# Tuning a minibinder against the Nudix domain of Arabidopsis Dcp2

A tyrosine on a loop marks one edge of the site considered here, beside a stretch of β-strands rich in phenylalanine, isoleucine and leucine. The target is the Nudix hydrolase domain of mRNA-decapping enzyme subunit 2 from Arabidopsis thaliana, and the binder is a helical protein of 63 residues. Nothing was measured: every structure was predicted, and every effect on binding came from a model's assessment of the interface.

Target sequence: CRVPVTGAIILDETYERCLLVKGWKGSSWSFPRGKKSKDEEDHACAIREVLEETGFDVSKLLKREEYIEFVFRQQRVRLYIVAGVTEDTVFAPLTKKEISEITWHRLDHLQPASNEVITHGVSGLKLYM

Starting binder: MSSRERALIRIFAFIAANNLEILDEIIDALRERARRSKSPLVRRLLPFLEREREEMRERERRQ

In silico complex, binder last:
Amino acid sequence: CRVPVTGAIILDETYERCLLVKGWKGSSWSFPRGKKSKDEEDHACAIREVLEETGFDVSKLLKREEYIEFVFRQQRVRLYIVAGVTEDTVFAPLTKKEISEITWHRLDHLQPASNEVITHGVSGLKLYM
Amino acid sequence: MSSRERALIRIFAFIAANNLEILDEIIDALRERARRSKSPLVRRLLPFLEREREEMRERERRQ
Repeated sequence: CRVPVTGAIILDETYERCLLVKGWKGSSWSFPRGKKSKDEEDHACAIREVLEETGFDVSKLLKREEYIEFVFRQQRVRLYIVAGVTEDTVFAPLTKKEISEITWHRLDHLQPASNEVITHGVSGLKLYM
Repeated sequence: MSSRERALIRIFAFIAANNLEILDEIIDALRERARRSKSPLVRRLLPFLEREREEMRERERRQ
């Protein structure tokens, strides 16, 4: 049983773009996310991982009841929906060793073949609102 | 359809594109919503998702 992962889908004020992050070596664009520590709650992990990877504190915008959850490679992944983040927000990872780029991507330009999640399959996808 | 709902549908499609069981569930939900809703976005996205499903089925047949 793999350690659960949590993170966030960060959306701009118009719901046209989402924030994606990219690592250094051969990595794909992905939502900011990371593994939970023992005894860490899902929402707390999402806030911590997003802060570490983007420098942005989503705690004031994150709603504990609004998330997408699925299983990927036998690992539970939960992504909280965080809307209303302005495009001119300055992002910088606290731990630059893992994240090389942080960029807004248009939702209508997202391409399925460029995401590792898509190539390896997903199960149990549900929306909680 | 609200902008929020449109964004979520696009994100769902992005996440689910290579999992037929999930894509089937999303398509079924959108068909049911299309019967009750006059939203143009739901009706525009449904054929797109159905094409993605057929493409995935074709890839599985060839393997």

At the start, the binder's first helix ran from that tyrosine, the target's Y15, across a hydrophobic surface including the target's I9, F31, I68, F70, I81 and L107. Each candidate was made from the best design so far and compared with it. Throughout, mutated residues belong to the binder, and the residues they contact belong to the target.

## L8->Q and A16->V

In the first helix, L8 rested on the target's I81, while A16 had no stable partner. The candidate scored below the starting design and was dropped. The model could not place it confidently. Pressing a polar glutamine against isoleucine may have been costly, although the valine could also have contributed.

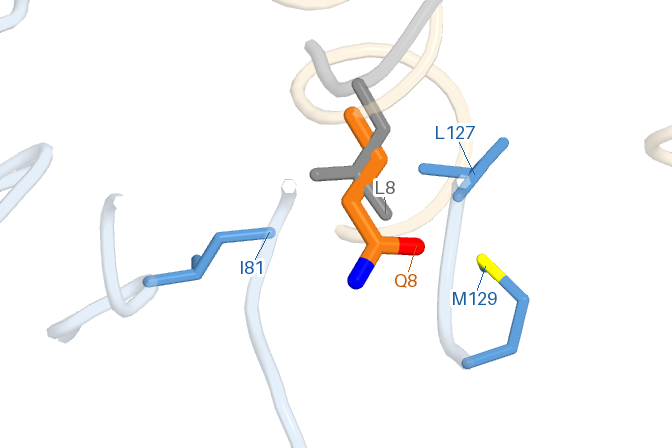
L8->Q near the target's I81, L127 and M129, with the old side chain gray, the new one orange and target residues blue. These views use one predicted model apiece and draw its polar contacts as dashes; the text counts only contacts that most of the models share.

## R10->K and N19->F

R10 lay against the target's L107, and N19, in the loop after the first helix, grazed G121. This pair was predicted to impair binding, so the starting design stayed. No reliable pose emerged to show whether the shorter basic side chain or the added ring was responsible.

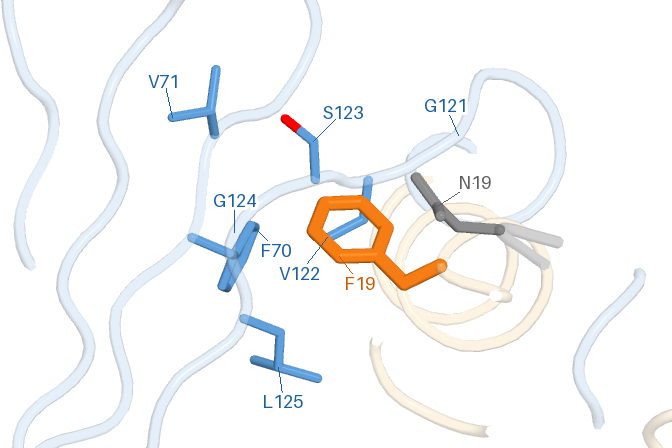
N19->F near the target's F70, G121 and V122, with the variant laid onto the earlier pose.

## F12->Y and I26->L

F12 contacted the target's I68, L125 and L127, while I26, in the second helix, only brushed L125. The candidate came out far ahead in the prediction, and both mutations were carried forward. Y12 retained only I68, but L26 now sat on F70. Elsewhere, the binder's R33 gained a hydrogen bond to the backbone of the target's Y67, and its R10 reached D108. Better seating of the second helix along the target's strand is a plausible reason, though the credit cannot be divided between the mutations.

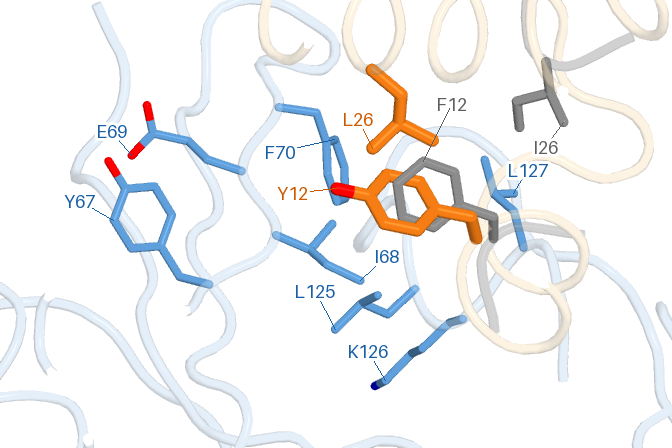
F12->Y and I26->L among the target's I68, F70, L125 and L127.

## R4->T and I22->V

R4 leaned on the target's Y15 and formed a salt bridge with E66; I22 lay across F70 and F72. Together the mutations were predicted to be strongly deleterious, and neither was kept. T4 still touched Y15, even hydrogen bonding to it, but the salt bridge was gone. V22 reached both rings with one carbon fewer. Lost charge pairing, looser packing or both could account for the drop.

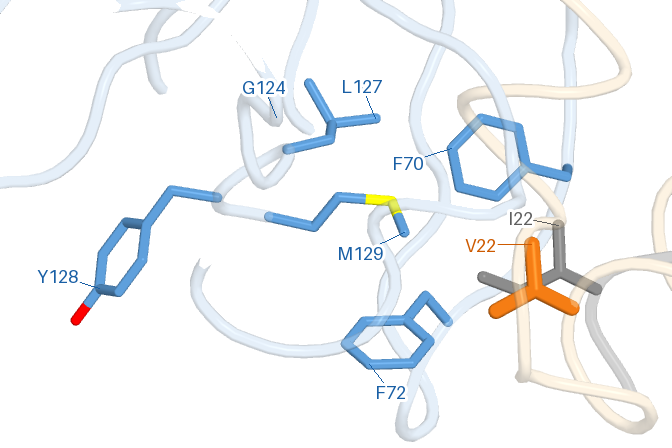
I22->V beside the target's F70 and F72.

## R10->Y and I15->V

R10 touched the target's L107 and D108, and I15 spanned F31, I68 and F70. The candidate came out behind in the prediction and was set aside. The pose shifted: Y10 added V122 to its partners, whereas V15 held only F70. Valine may have been too small to bridge that hydrophobic cluster, but tyrosine's part was not tested separately.

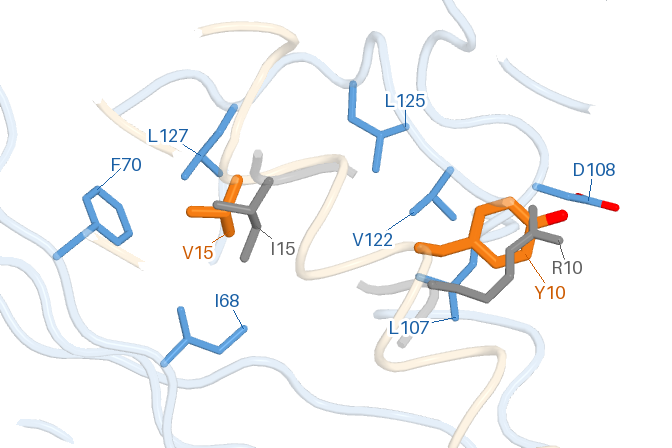
I15->V and R10->Y with the target's I68, F70, L107, D108 and V122.

## R4->N, N18->L and I22->L

Here R4, the partner of the target's Y15 and E66, changed along with N18, which skimmed P112, and I22, which covered F70 and F72. The candidate scored far below the best design so far and was discarded. Its placement was uncertain. Asparagine cannot form a salt bridge, and leucine branches differently from isoleucine, so there were several possible causes.

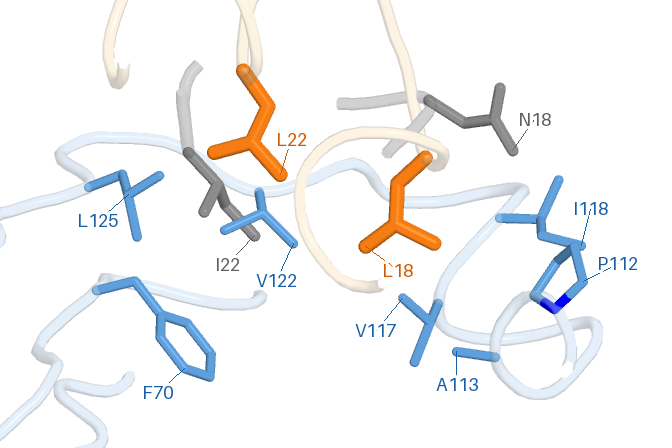
I22->L and N18->L near the target's F70, P112 and I118.

## Y12->F and I22->M

This candidate restored phenylalanine where Y12 met the target's I68, and put methionine where I22 met F70 and F72. The prediction left it far behind, and it was not adopted. Neither new residue held a stable contact. Both are hydrophobic, which suggests that shape or the tyrosine hydroxyl mattered beyond greasiness alone.

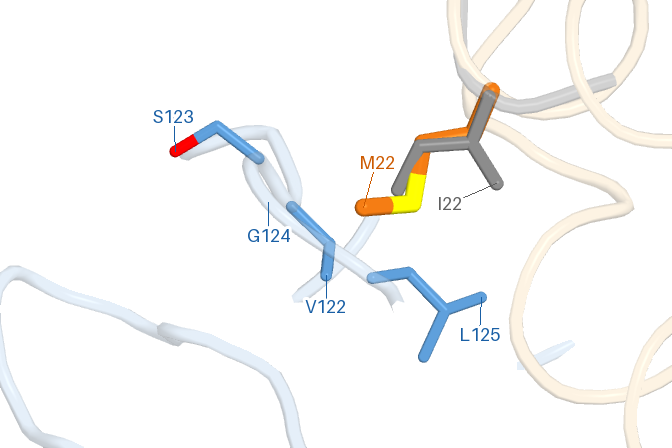
I22->M near the target's V122 to L125, with the old binder laid onto the new pose.

## N18->R, E21->D and E25->V

N18 lightly touched the target's P112. In the second helix, E21 grazed F72 and R73, and E25 rested on V71. The trio was predicted to be severely damaging and was dropped. The binder moved, R18 only brushed I118, and D21 and V25 had no lasting partners. Aspartate and valine both favor helices less than glutamate does, which may have unsettled this stretch.

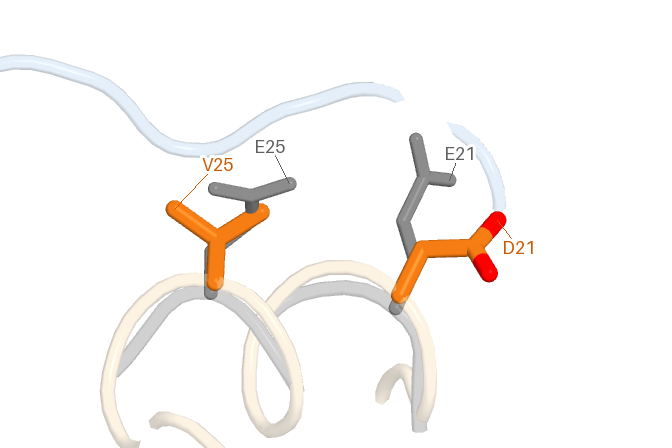
E25->V and E21->D, with the old binder laid onto the new pose and no target residue close enough to draw.

## S3->R, F14->Y and E25->S

S3 sat against the target's Y15, F14 against L110, Q111, Y128 and M129, and E25 against V71. These mutations were predicted to improve binding greatly, and all three entered the best design so far. In a shifted pose, R3 stayed on Y15 and Y14 contacted F31, L110, Q111 and P112. S25 touched F70 and hydrogen bonded to the backbone of V71. The binder's E21 also bonded to the backbone of R73, while its R10 left D108. A small serine may have let the helix approach the strand's free backbone groups, though no mutation was isolated.

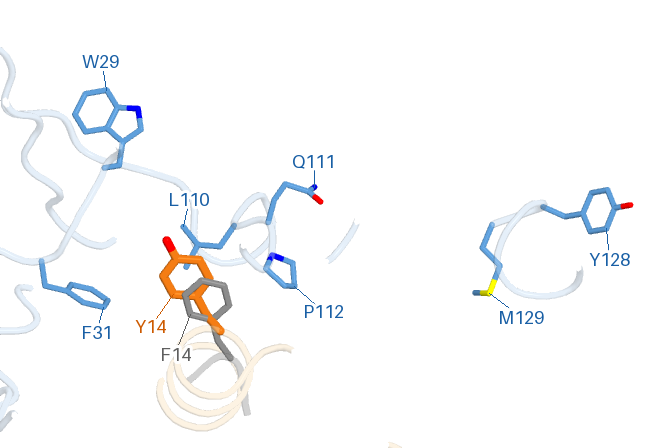
F14->Y among the target's F31, L110, Q111 and P112.

## Y14->I and L26->F

Y14 contacted the target's F31 and L110 to P112, and L26 lay on F70. The pair was predicted to be neutral, so nothing changed hands. The pose moved, leaving I14 with only L110, while F26 spread over I68, E69 and F70. The binder's R10 gained hydrogen bonds to the backbone of L107 and L110. Gains and losses may have roughly cancelled.

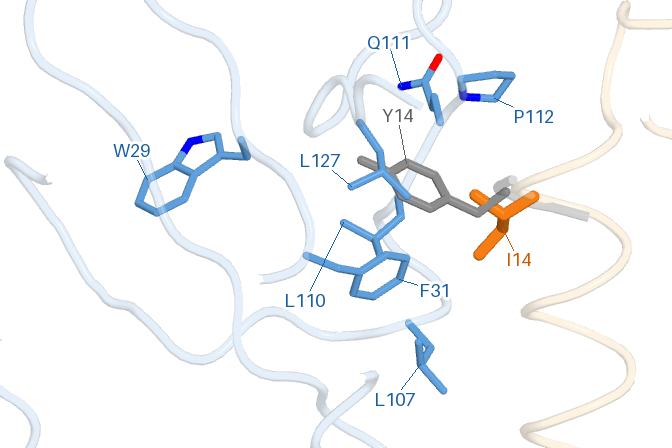
Y14->I near the target's F31, L110, Q111 and P112.

## Y12->L, Y14->I and N19->L

Y12 touched the target's I68, Y14 the patch from F31 to P112, and N19 now lay on F72. This candidate scored far below the best design so far and was abandoned. After a shift, L12 kept I68 and I14 met L110 and L127, but L19 lost contact. The binder's I15 left F31 and I68, and its E21 left F72. Since Y14->I had just been tolerated in other company, suspicion falls more on positions 12 and 19.

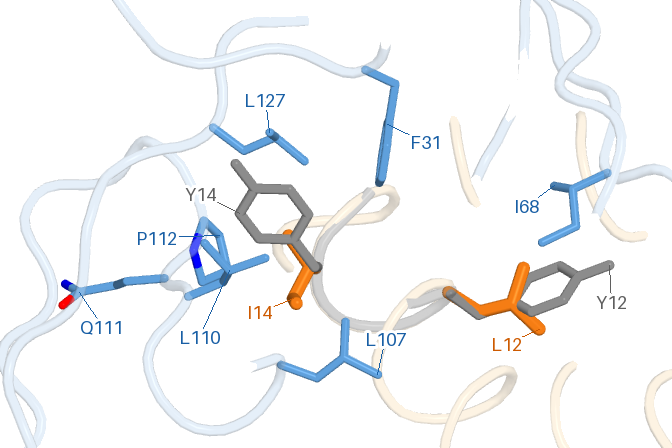
Y14->I and Y12->L near the target's F31, I68, L110 and L127.

## N19->W and R59->V

N19 rested on the target's F72, while R59, in the third helix, had no regular partner. The mutations were predicted to impair binding sharply and were not retained. W19 still touched F72, V59 reached G121, and the binder's S25 added V71, so the contacts do not explain the loss. The loop may prefer a small polar residue at position 19.

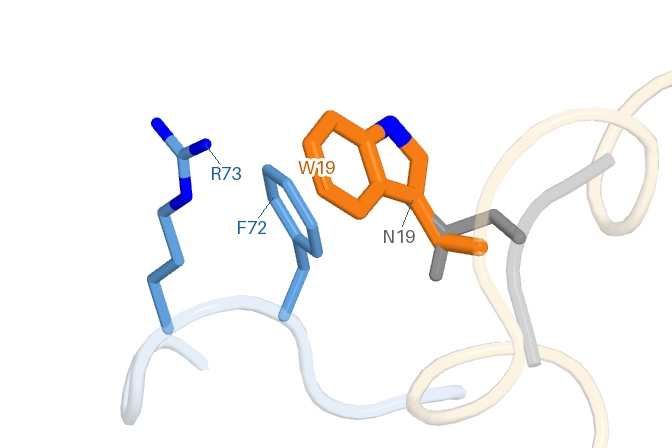
N19->W beside the target's F72 and R73.

## A7->L, Y12->W and A29->P

A7 sat on the target's Y15, Y12 on I68, and A29 just reached E69. The candidate fell far behind in the prediction and was dropped. The model found no dependable placement. Proline tends to break a helix, and the two larger side chains could have crowded the interface.

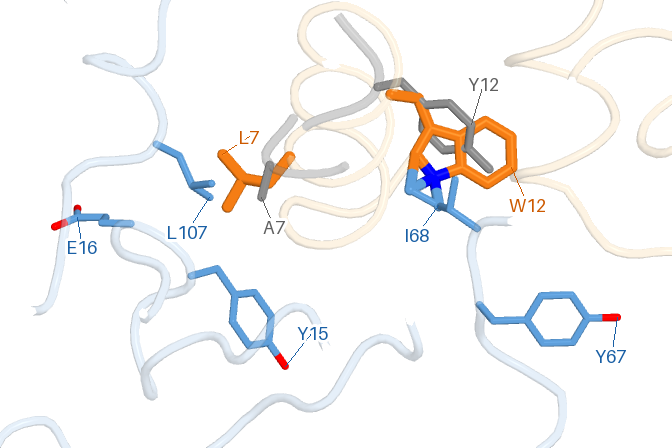
A7->L and Y12->W near the target's Y15, I68 and L107.

## N18->T and L26->W

N18 now contacted the target's I118, and L26 contacted F70. This combination was predicted to be highly deleterious and went no further. T18 only grazed A113, while W26 covered I68 and F70 and hydrogen bonded to the backbone of E69. However, the pose shifted, and the binder's Y14 and I15 both lost F31. Tryptophan may have won local contacts by displacing the first helix.

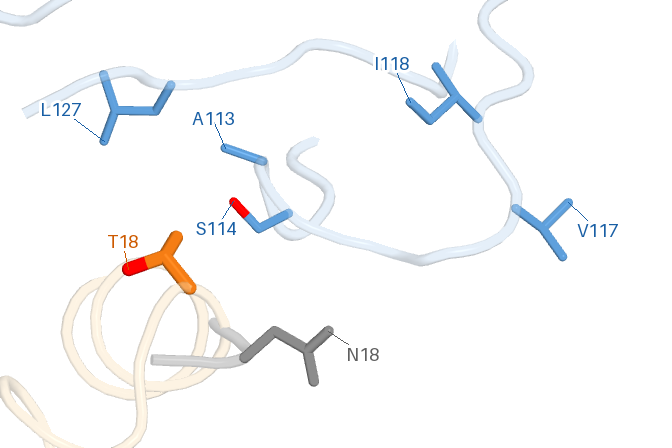
N18->T near the target's A113, S114 and I118.

## L8->V, I11->L and N18->G

L8 touched the target's I81, I11 touched I9, L11 and L107, and N18 touched I118. The set was predicted to be tolerated, with no clear gain, and was not carried forward. Both new aliphatic residues kept the old partners, suggesting some latitude in shape. G18 made no stable contact. The binder's A17 and N19 lost P112 and F72, perhaps offset by new contacts with D108, V71 and Y67.

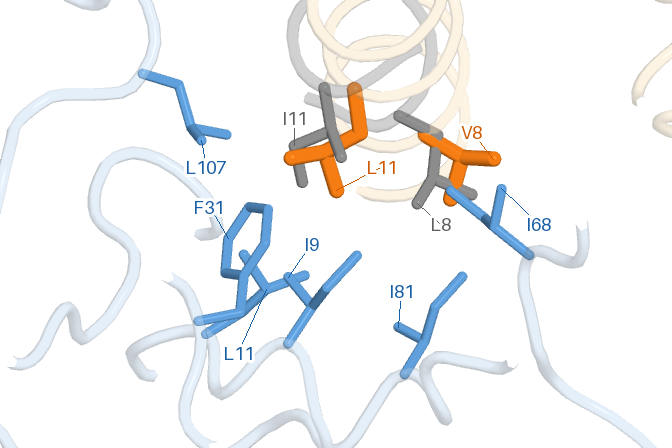
I11->L and L8->V with the target's I9, L11, I81 and L107.

## R3->K and L26->I

R3 lay on the target's Y15 and L26 on F70. Conservative as the mutations were, the candidate scored below the best design so far, which stayed in place. Both partners were retained, leaving no obvious explanation. Arginine's flat guanidinium group may suit a tyrosine ring better, or leucine may fit the helix and F70 better than isoleucine.

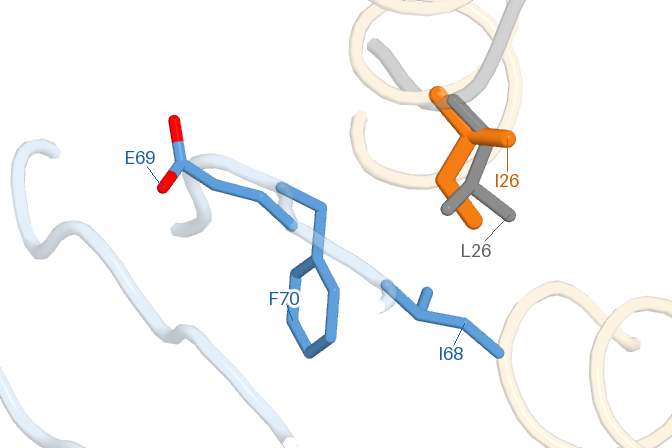
L26->I beside the target's I68, E69 and F70.

## Y14->F, N18->K and R59->Y

Y14 contacted the target's F31, L110, Q111 and P112, N18 contacted I118, and R59 had no consistent partner. The candidate came out about level in the prediction and was not adopted. F14 kept everything but P112, and neither K18 nor Y59 engaged the target steadily. The hydroxyl at position 14 therefore seemed dispensable.

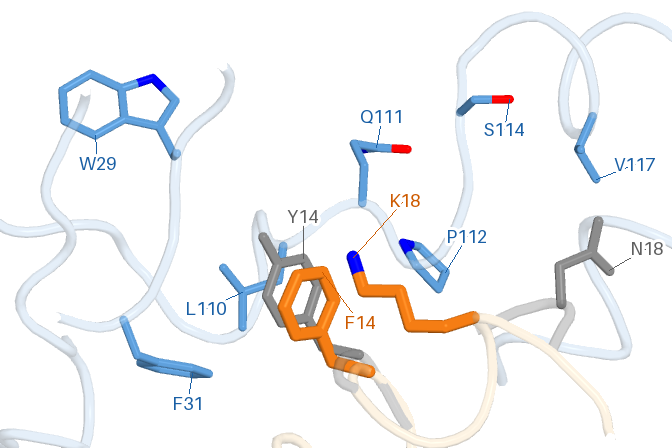
Y14->F and N18->K near the target's F31, L110, P112 and S114.

## R3->L, A7->K and A17->K

R3 and A7 both lay against the target's Y15. A17 touched P112, and its backbone hydrogen bonded to S114. The mutations were predicted to be very damaging and were discarded. L3 slipped to a faint contact with T14, K7 met Y15 and L107, and K17 only brushed A113, losing both of alanine's interactions. Long lysines may fit poorly where alanines allowed a close approach.

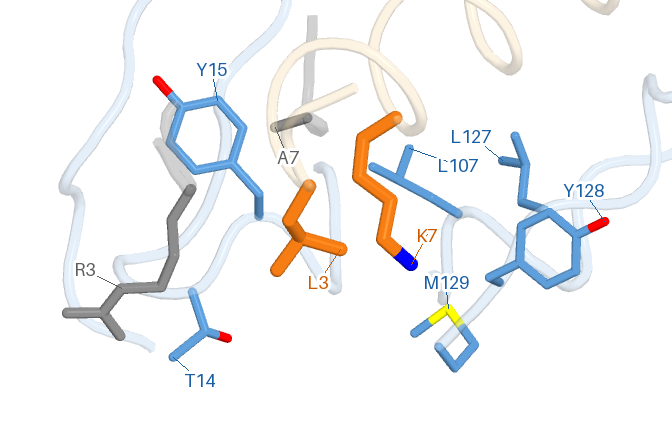
A7->K and R3->L near the target's T14, Y15 and L107.

## R10->I and S37->T

R10 rested on the target's L107, and S37, in a loop, had no stable target contact. The pair was predicted to be beneficial, and both mutations were kept. I10 stayed on L107, while T37 remained without a partner. A compact hydrocarbon side chain probably suits that leucine better than a charged one, though an indirect effect of threonine cannot be excluded.

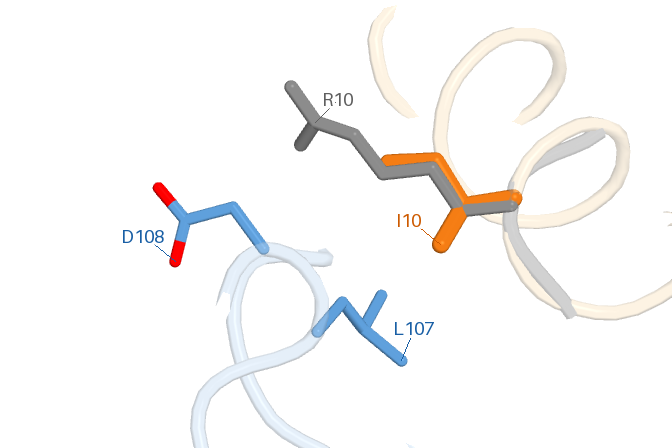
R10->I beside the target's L107 and D108.

## The resulting design

That candidate was the best overall. It carried S3->R, R10->I, F12->Y, F14->Y, E25->S, I26->L and S37->T, scored far above the start in the prediction, and had a confidently modelled interface.

Final binder: MSRRERALIIIYAYIAANNLEILDSLIDALRERARRTKSPLVRRLLPFLEREREEMRERERRQ

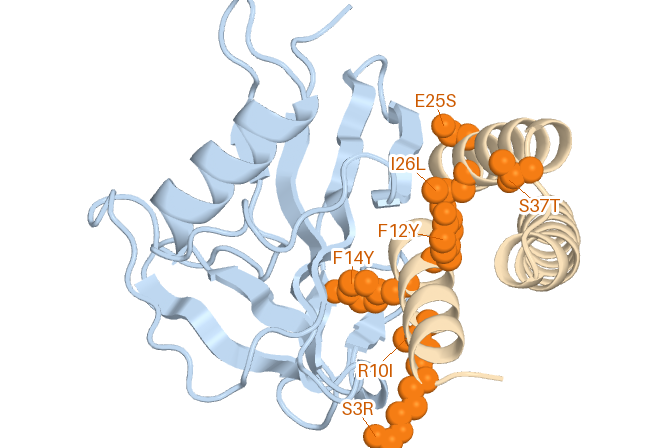
The final complex, with the target pale blue, the binder pale orange and side chains that differ from the start as orange spheres.

## What this target wants from a binder

The predictions favor a hydrophobic face on the binder's first helix: aliphatic residues at 8, 10 and 11 for the target's I81, L107, I9 and L11, tyrosine at 12 for I68, and isoleucine at 15 to span F31, I68 and F70. Position 14, near the target's L110 and Q111, appeared more permissive. Around the target's Y15 they favor the binder's R3, a small A7, and R4 with its salt bridge to E66.

On the second helix, they favor I22 and L26 against the target's F70, with I22 also reaching F72. The binder's E21, S25 and R33 supply hydrogen bonds to the target's backbone at R73, V71 and Y67.

Candidates scored lower whenever they replaced the binder's R4, Y12 or I22, enlarged A7 or A17, or put a large hydrophobic residue at 19. Glutamine at 8, tryptophan at 26 and proline at 29 also look best avoided. Because mutations always came in groups, each of these preferences remains an inference.